Recognition of the SWR1 HSA domain by a minibinder

The target was the HSA domain of helicase SWR1 from Gibberella zeae: PEPAEEPPRQWARQDHMVKAMTNFRKLMLAEQQRHRIAAKKVAEACRDEWLRRQPKSEEEIEAEQRAVWISRYRI

The starting design was an 80-residue minibinder: PSEEEYEKFLEAFSEVIEEMMKRVQEGGTDEALDYAEEFFKDSPGVMKLVQEAKKNKDDPDKLEELLIAIFDEFWEEFMN

The two are predicted to dock like this:
């Protein structure tokens, strides 16, 4: 005999559906957040590439040289 | 969406992220956006955002906003 429909374990099945839907929504939101973080990593790479293309001012170059000198030859 | 469609979406998303990262490192932001343009050609909502990103390559704050929006829209098209 082919059951056309099981007698409802409706309380248990509904409880499983509600719990499963809640867990699934949490998993989907977490996955979306991971995807957003990955998108930010791509954006950071683009920003780093953009920064490497920018010329430094002479004041910035001199400040960096002073900082390296101070950190290396601290007296 | 079915479980199979969800798994294919996750694979597609991972592929796009990895390729764009590779393209930025090897050829710069232009190469990554060209890849995204081809990948999303059948997604008009995402494509609009990609075109805006290409116009804003020299504004890193705006580009970041647009890249996040691109992948949010990709997610939204899949979920709806």
């Amino acid at each position: 005999p082919e059951p056309a429909e099981e007698p409802p374990r409706q309380w248990a099945r509904q409880d499983h559906m509600v719990k499963a839907m809640t867990n699934f929504r949490k998993l989907m939101l977490a996955e979306q957040q991971r995807h957003r973080i990955a998108a930010k990593k791509v954006a950071e790479a683009c920003r780093d590439e953009w920064l490497r293309r920018q010329p430094k001012s002479e004041e910035e170059i001199e400040a960096e040289q002073r900082a390296v000198w101070i950190s290396r030859y601290r007296i | 969406p079915s479980e199979e469609e969800y798994e294919k979406f996750l694979e597609a998303f991972s592929e796009v992220i990895e390729e764009m990262m590779k393209r930025v490192q090897e050829g710069g932001t232009d190469e990554a956006l060209d890849y995204a343009e081809e990948f999303f050609k059948d997604s008009p909502g995402v494509m609009k955002l990609v075109q805006e990103a290409k116009k804003n390559k020299d504004d890193p704050d705006k580009l970041e906003e647009l890249l996040i929006a691109i992948f949010d829209e990709f997610w939204e098209e899949f979920m709806n």

The site was a helical stretch of the target from F24 to R53, with small or nonpolar residues (A38, A39, V42, A43, A45, C46) flanked by polar ones. The binder met it mainly through helices 1 and 4. Every structure and outcome here reflects a computational prediction, and none was measured in a laboratory. All edits were to the binder, and the contact partners named belong to the target. The best design at each stage served as the baseline.

The first mutant, E64W, replaced a glutamate that lay against target A43 and formed a salt bridge with R47. It was inferior by the score. No reliable pose emerged, but a bulky ring may have fitted this position poorly.

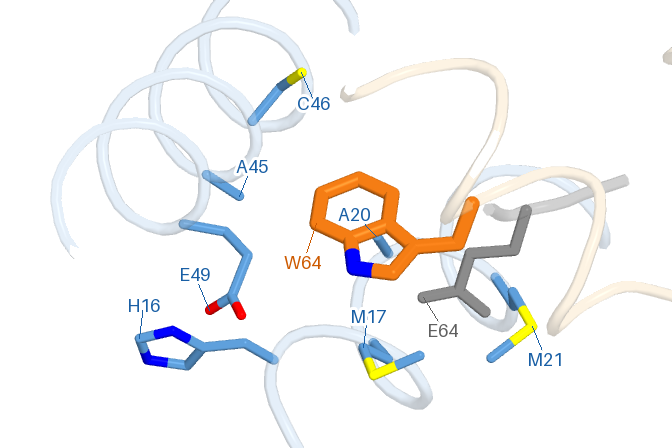
E64W, with the old binder overlaid on the new pose, shows the old side chain in gray, the new in orange and target residues including M17, A45 and C46 in blue. These views use one predicted model apiece and draw its polar contacts as dashes; the text goes by what most predictions agree on, which may be fewer bonds.

E64Y exchanged the same glutamate for tyrosine. This too scored as inferior and gave no dependable pose, again suggesting that an aromatic ring was a poor substitute.

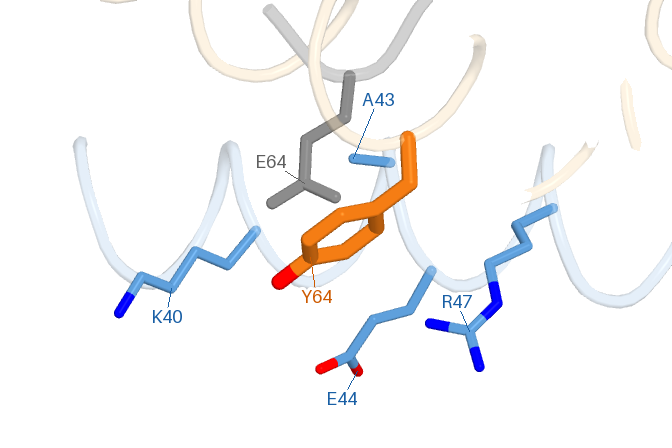
E64Y is shown with target K40, A43, E44 and R47.

V24S/E64Y/L67W/D72Y also altered residues touching A45 and C46 (V24), V42 and A43 (L67), and R36 (D72). The mutant was far inferior. Its placement was uncertain, though crowding and the removal of acids facing target arginines were plausible causes.

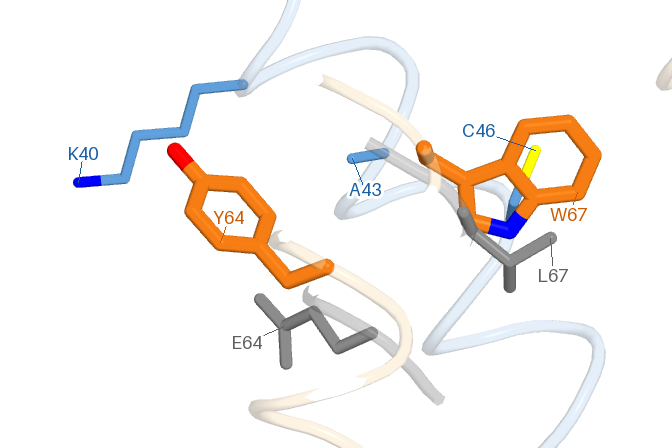
E64Y and L67W are shown near target K40, A43 and C46, with the old binder overlaid.

F13Y/I17A/W75A changed helix 1 residues covering H35, A38 and V42, and a tryptophan spanning M28 to H35. By the score it was only slightly inferior. Without a trustworthy pose, the mildness of the loss went unexplained.

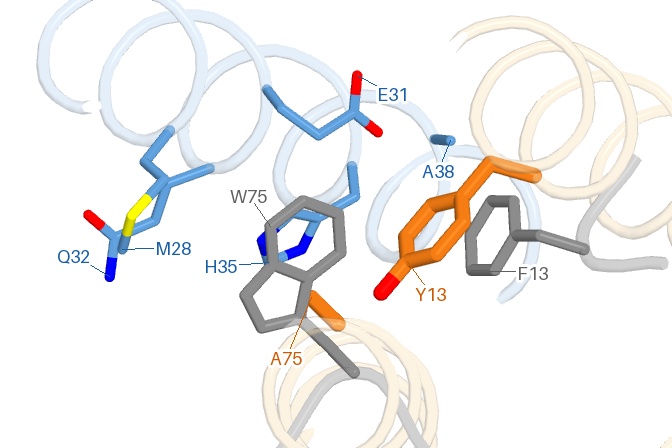
W75A and F13Y appear with target M28, Q32, H35 and A38.

In F13Q/V24Y/D58Y, the old residues touched H35 and A38, A45 and C46, and R53, respectively. The result was far inferior, with no clear binding mode. Lost nonpolar packing, crowding or the missing salt bridge could each have contributed.

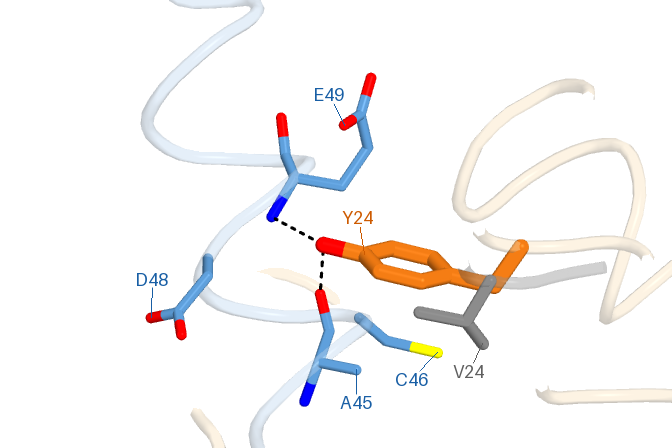
V24Y is shown near target A45, C46 and E49, with the old binder overlaid.

F13M alone replaced the ring resting on H35 and A38. It was superior by the score and became the baseline. M13 touched only H35, and binder I17 lost V42, so added contact was not the explanation; a flexible nonpolar chain may simply have fitted better beside the histidine.

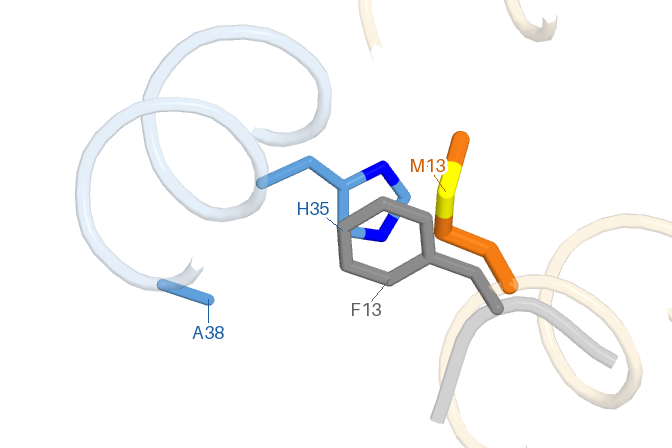
F13M is shown with target H35 and A38.

Y6F/K57Q/D58Q/P60V edited a tyrosine grazing M28 and E31, along with a segment that met R47, W50 and R53. It proved far inferior and could not be placed reliably. Removing D58's charge or P60's backbone constraint may have unsettled that end of the interface.

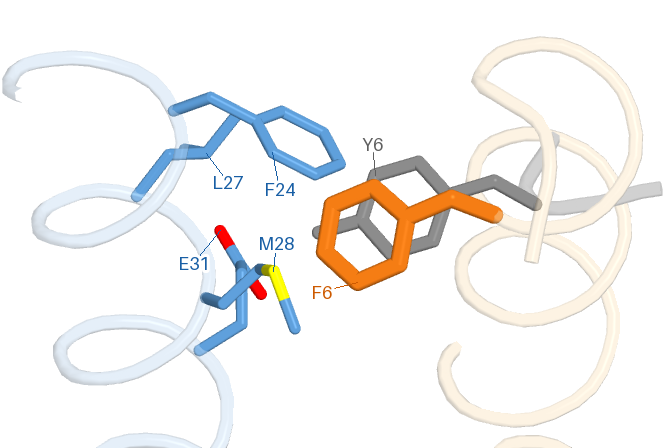
Y6F appears with target F24, L27, M28 and E31.

I17Y/T29L/L63W/W75N replaced residues touching H35 and A38 (I17), C46 (T29 and L63) and the M28 to H35 stretch (W75). The score rated it inferior. Y17 reached V42, W63 reached R47 and W50, and N75 hydrogen-bonded to H35. These gains perhaps failed to repay the loss of W75's packing, T29's hydrogen bond to E49 and E64's salt bridge to R47.

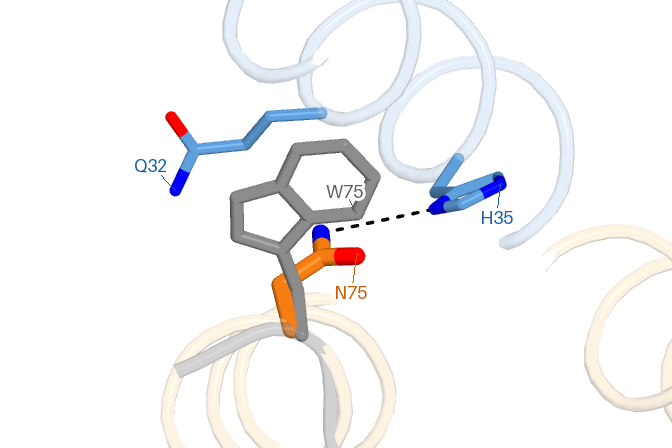
W75N is shown with target Q32 and H35, with the old binder overlaid.

In L10T/K55A/L67I/F71H, L10 had touched E31, L67 had covered V42 and A43, F71 had met A39, and K55 had no steady partner. The mutant scored about level with the baseline and was not kept. T10 added H35 and I67 added C46, while H71 stayed on A39; packing lost elsewhere along helix 4 may have offset the gains.

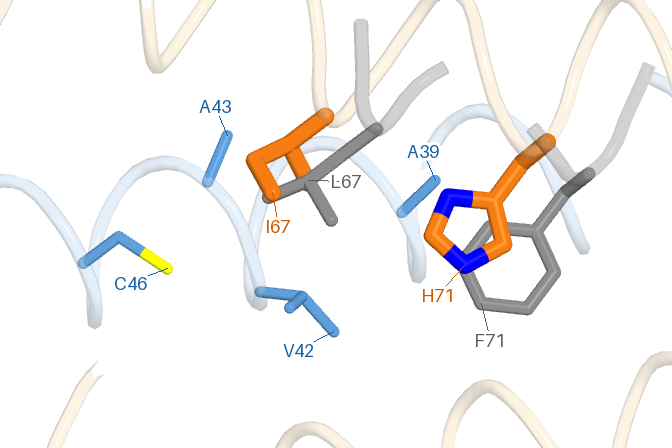
L67I and F71H appear with target A39, V42, A43 and C46.

E3P/Y6F/L10T changed an unengaged glutamate, the tyrosine grazing M28 and E31, and the leucine on E31. Superior by the score, it was carried forward. F6 lay against F24, L27, M28 and E31, P3 brushed F24, and T10 kept E31. Shedding the hydroxyl probably let the ring settle into this largely nonpolar patch, although no edit was isolated.

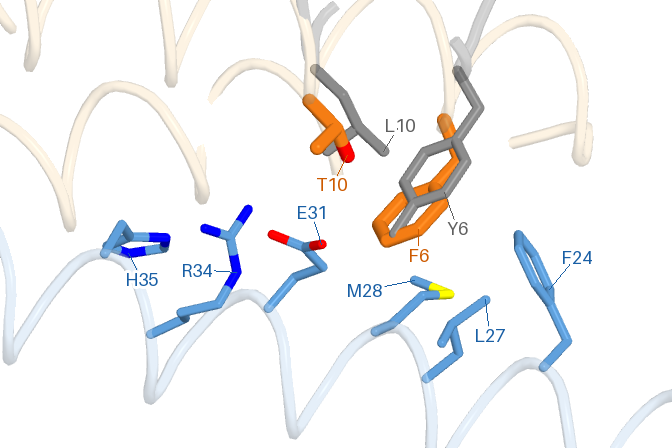
Y6F and L10T are shown with target F24, L27, M28 and E31.

E7K/S14D/I17F/F71H altered another unengaged glutamate, a serine just reaching R34, and residues on H35 and A38 (I17) and H35 and A39 (F71). This mutant was superior and became the baseline. D14 formed a salt bridge with R34 and a hydrogen bond with H35, F17 covered A38, A39 and V42, and H71 hydrogen-bonded to the backbone of Q32 and R36. K7 stayed unengaged. The gain plausibly came from matching polar groups while laying a broad ring over small side chains.

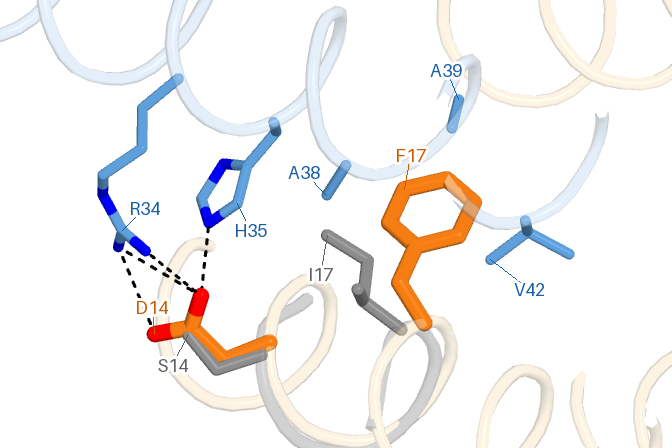
I17F and S14D appear with target R34, H35, A38, A39 and V42.

P1F/T10H/H71Y replaced a proline skimming F24, the threonine on E31 and H35, and the backbone-bonded histidine. It was far inferior by the score. F1 gained packing and H10 gained hydrogen bonds, but Y71 lacked the backbone bonds and binder W75 lost E31. The larger residues may have disturbed a close polar fit.

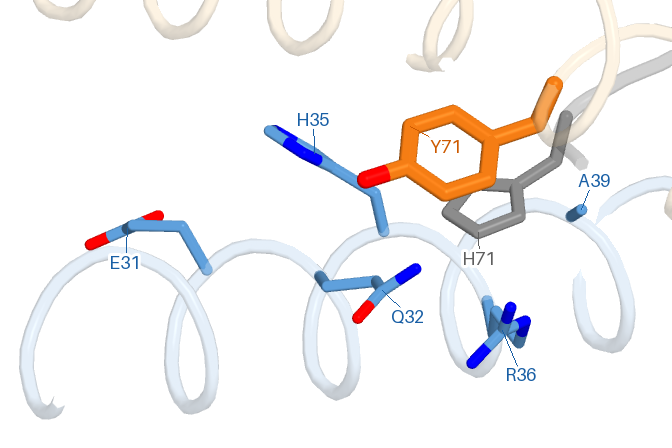
H71Y is shown with target Q32, H35 and R36.

F6L/F17I/H71Y/W75S changed the rings facing the F24 patch, the A38 to V42 surface, the Q32 and R36 backbone, and M28 to Q32, respectively. A far inferior score followed. L6 lost E31, I17 lost A39 and V42, Y71 met only A39, and S75 scarcely reached Q32. Thinner packing throughout was the likely cause.

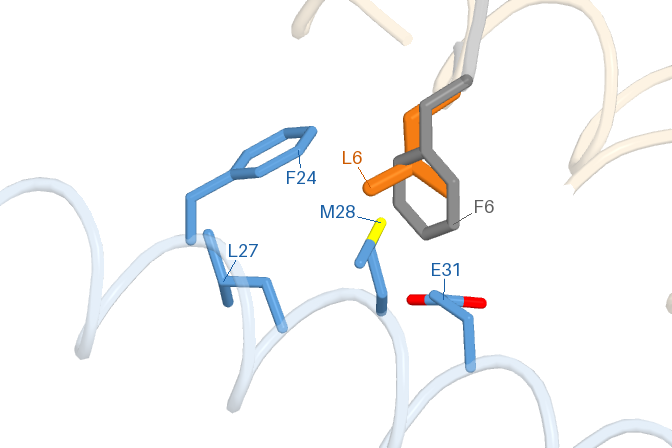
F6L appears with target F24, L27, M28 and E31.

T10Q/D14Y/D61Y replaced the threonine on E31 and H35 and the aspartates paired with R34 and R47. The mutant was inferior. Y14 hydrogen-bonded to E31 and R34, but Q10 made little contact and Y61 no steady one. Binder D58 and E64 also lost their salt bridges, suggesting that the new hydrogen bonds could not replace so much charge pairing.

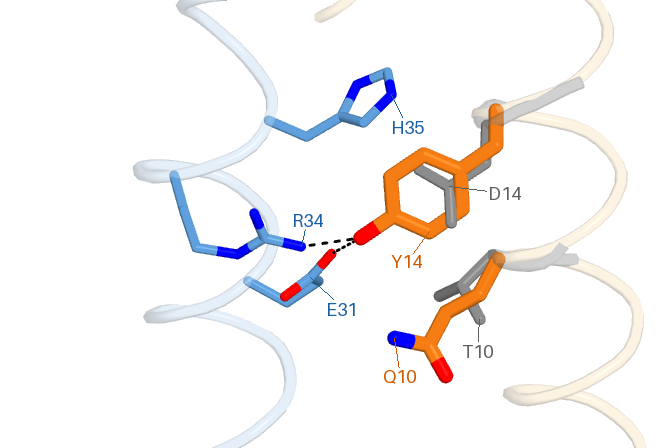
D14Y and T10Q are shown with target E31, R34 and H35.

T10M/D14N/L67Y edited the same threonine, the acid paired with R34, and the leucine on V42 and A43. By the score it was far inferior. M10 retained its partners and Y67 added C46, but neutral N14 held only H35. Lost salt bridges to R34 and R53, and binder F17's departure from A38, may have been responsible.

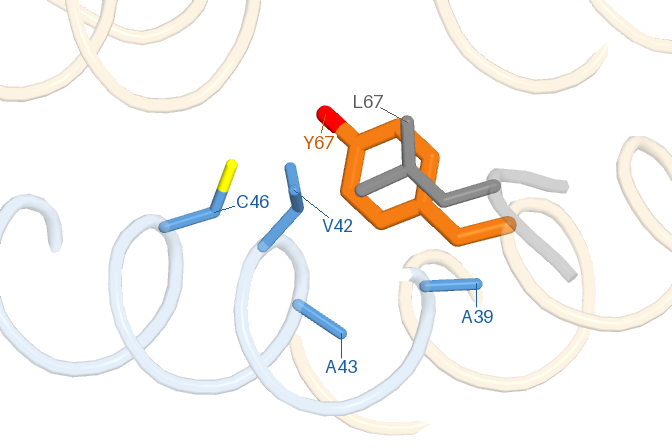
L67Y appears with target A39, V42, A43 and C46.

In S2L/M21W/E64L/W75Y, S2 had brushed F24, M21 had covered K41, V42 and A45, E64 had paired with R47, and W75 had lain on M28, E31 and Q32. The score was essentially unchanged, and the baseline stood. L2 and W21 made only glancing contact, L64 lay against K40 and A43, and Y75 hydrogen-bonded to H35 and the nearby target backbone. Those gains perhaps balanced the lost salt bridges to R47.

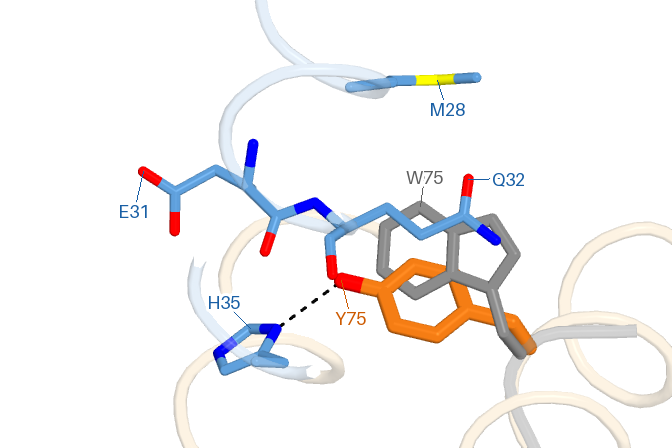
W75Y is shown with target M28, E31, Q32 and H35.

F6L/F17A/T29I/W75F shrank the side chains on the F24 patch, the A38 to V42 surface and M28 to Q32, and removed the hydroxyl facing E49. It came out far inferior. L6 lost L27 and E31, A17 hardly reached the target, I29 kept only C46, and F75 lost E31. Smaller residues apparently left the helix poorly covered.

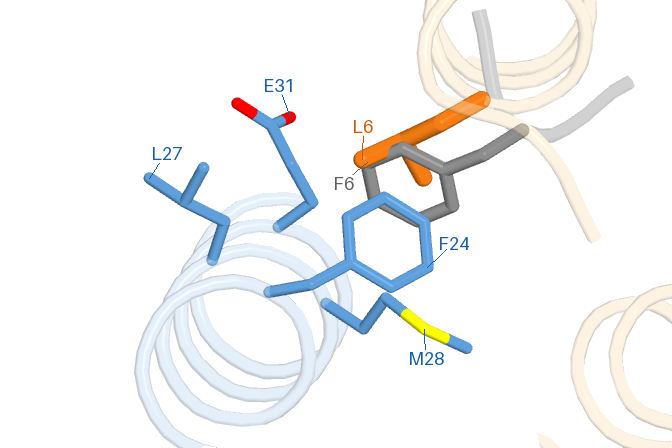
F6L is shown beside target F24, L27, M28 and E31.

T10L/M13F/H71M changed residues that all touched H35. The score marked it as far inferior to the baseline. L10 kept only E31, F13 regained A38, and M71 shifted to A39 without backbone bonds, while binder D14 lost its bond to H35. This region probably needed polar partners, and phenylalanine had already fared worse than methionine at position 13.

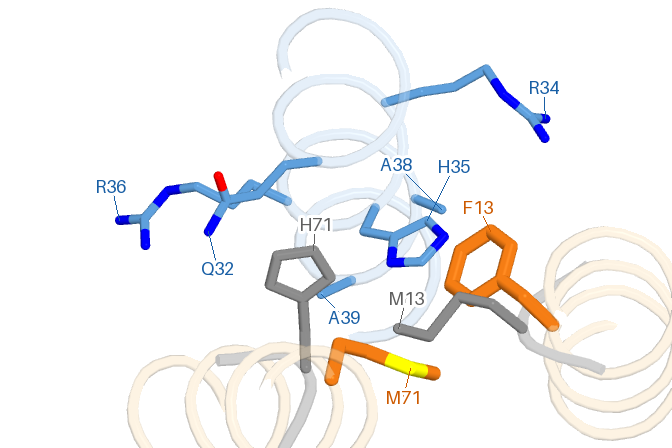
H71M and M13F appear with target Q32, H35, R36, A38 and A39.

V24A trimmed the valine on A45 and C46. Neither clearly superior nor inferior, it was not adopted. A24 kept only A45, suggesting that this position's contact with C46 mattered little.

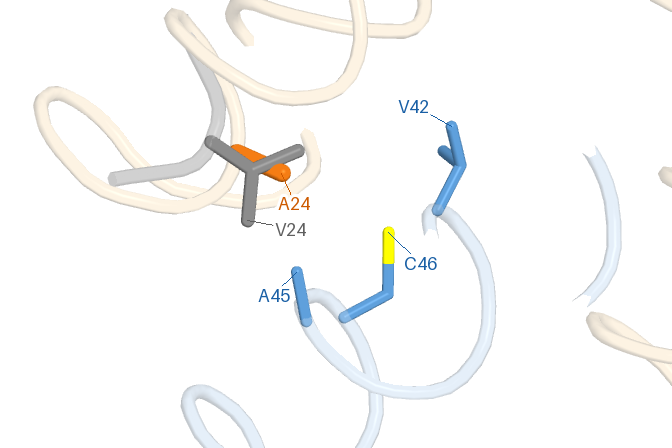
V24A is shown with target V42, A45 and C46.

The best design overall carried E3P/Y6F/E7K/L10T/F13M/S14D/I17F/F71H: PSPEEFKKFTEAMDEVFEEMMKRVQEGGTDEALDYAEEFFKDSPGVMKLVQEAKKNKDDPDKLEELLIAIHDEFWEEFMN

It was far superior to the start by the score, and its interface was predicted with moderate confidence.

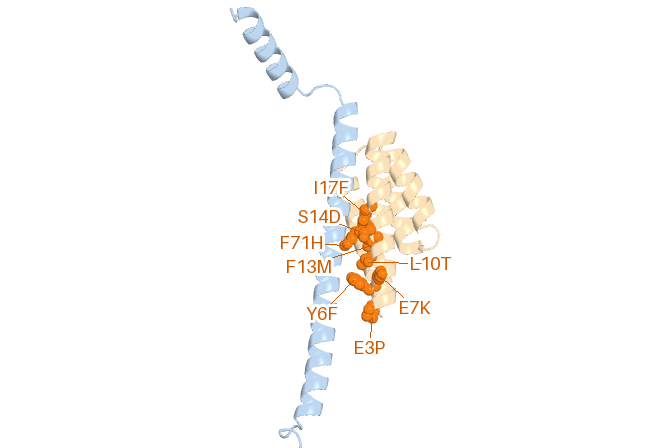
The final complex shows the target in pale blue, the binder in pale orange and side chains differing from the start as orange spheres.

The predictions favored nonpolar cover along the target helix: binder F6 on the F24, L27 and M28 patch, F17 over A38, A39 and V42, and aliphatic residues such as M21 and L67 around V42. Near target H35 they favored flexible M13, small T10, acidic D14 paired with R34, and H71 bonded to the target backbone, with tryptophan or perhaps tyrosine at binder position 75. Binder acids D58, D61, E64 and D72 faced target arginines, although the pairing with R47 appeared replaceable. The predictions disfavored aromatic rings at binder position 64 and, within combined edits, rings at 67, smaller residues at 6 and 17, and removal of D14, D58 or H71. Of the retained edits only F13M was tested alone, so the value of the others remains an inference from combinations.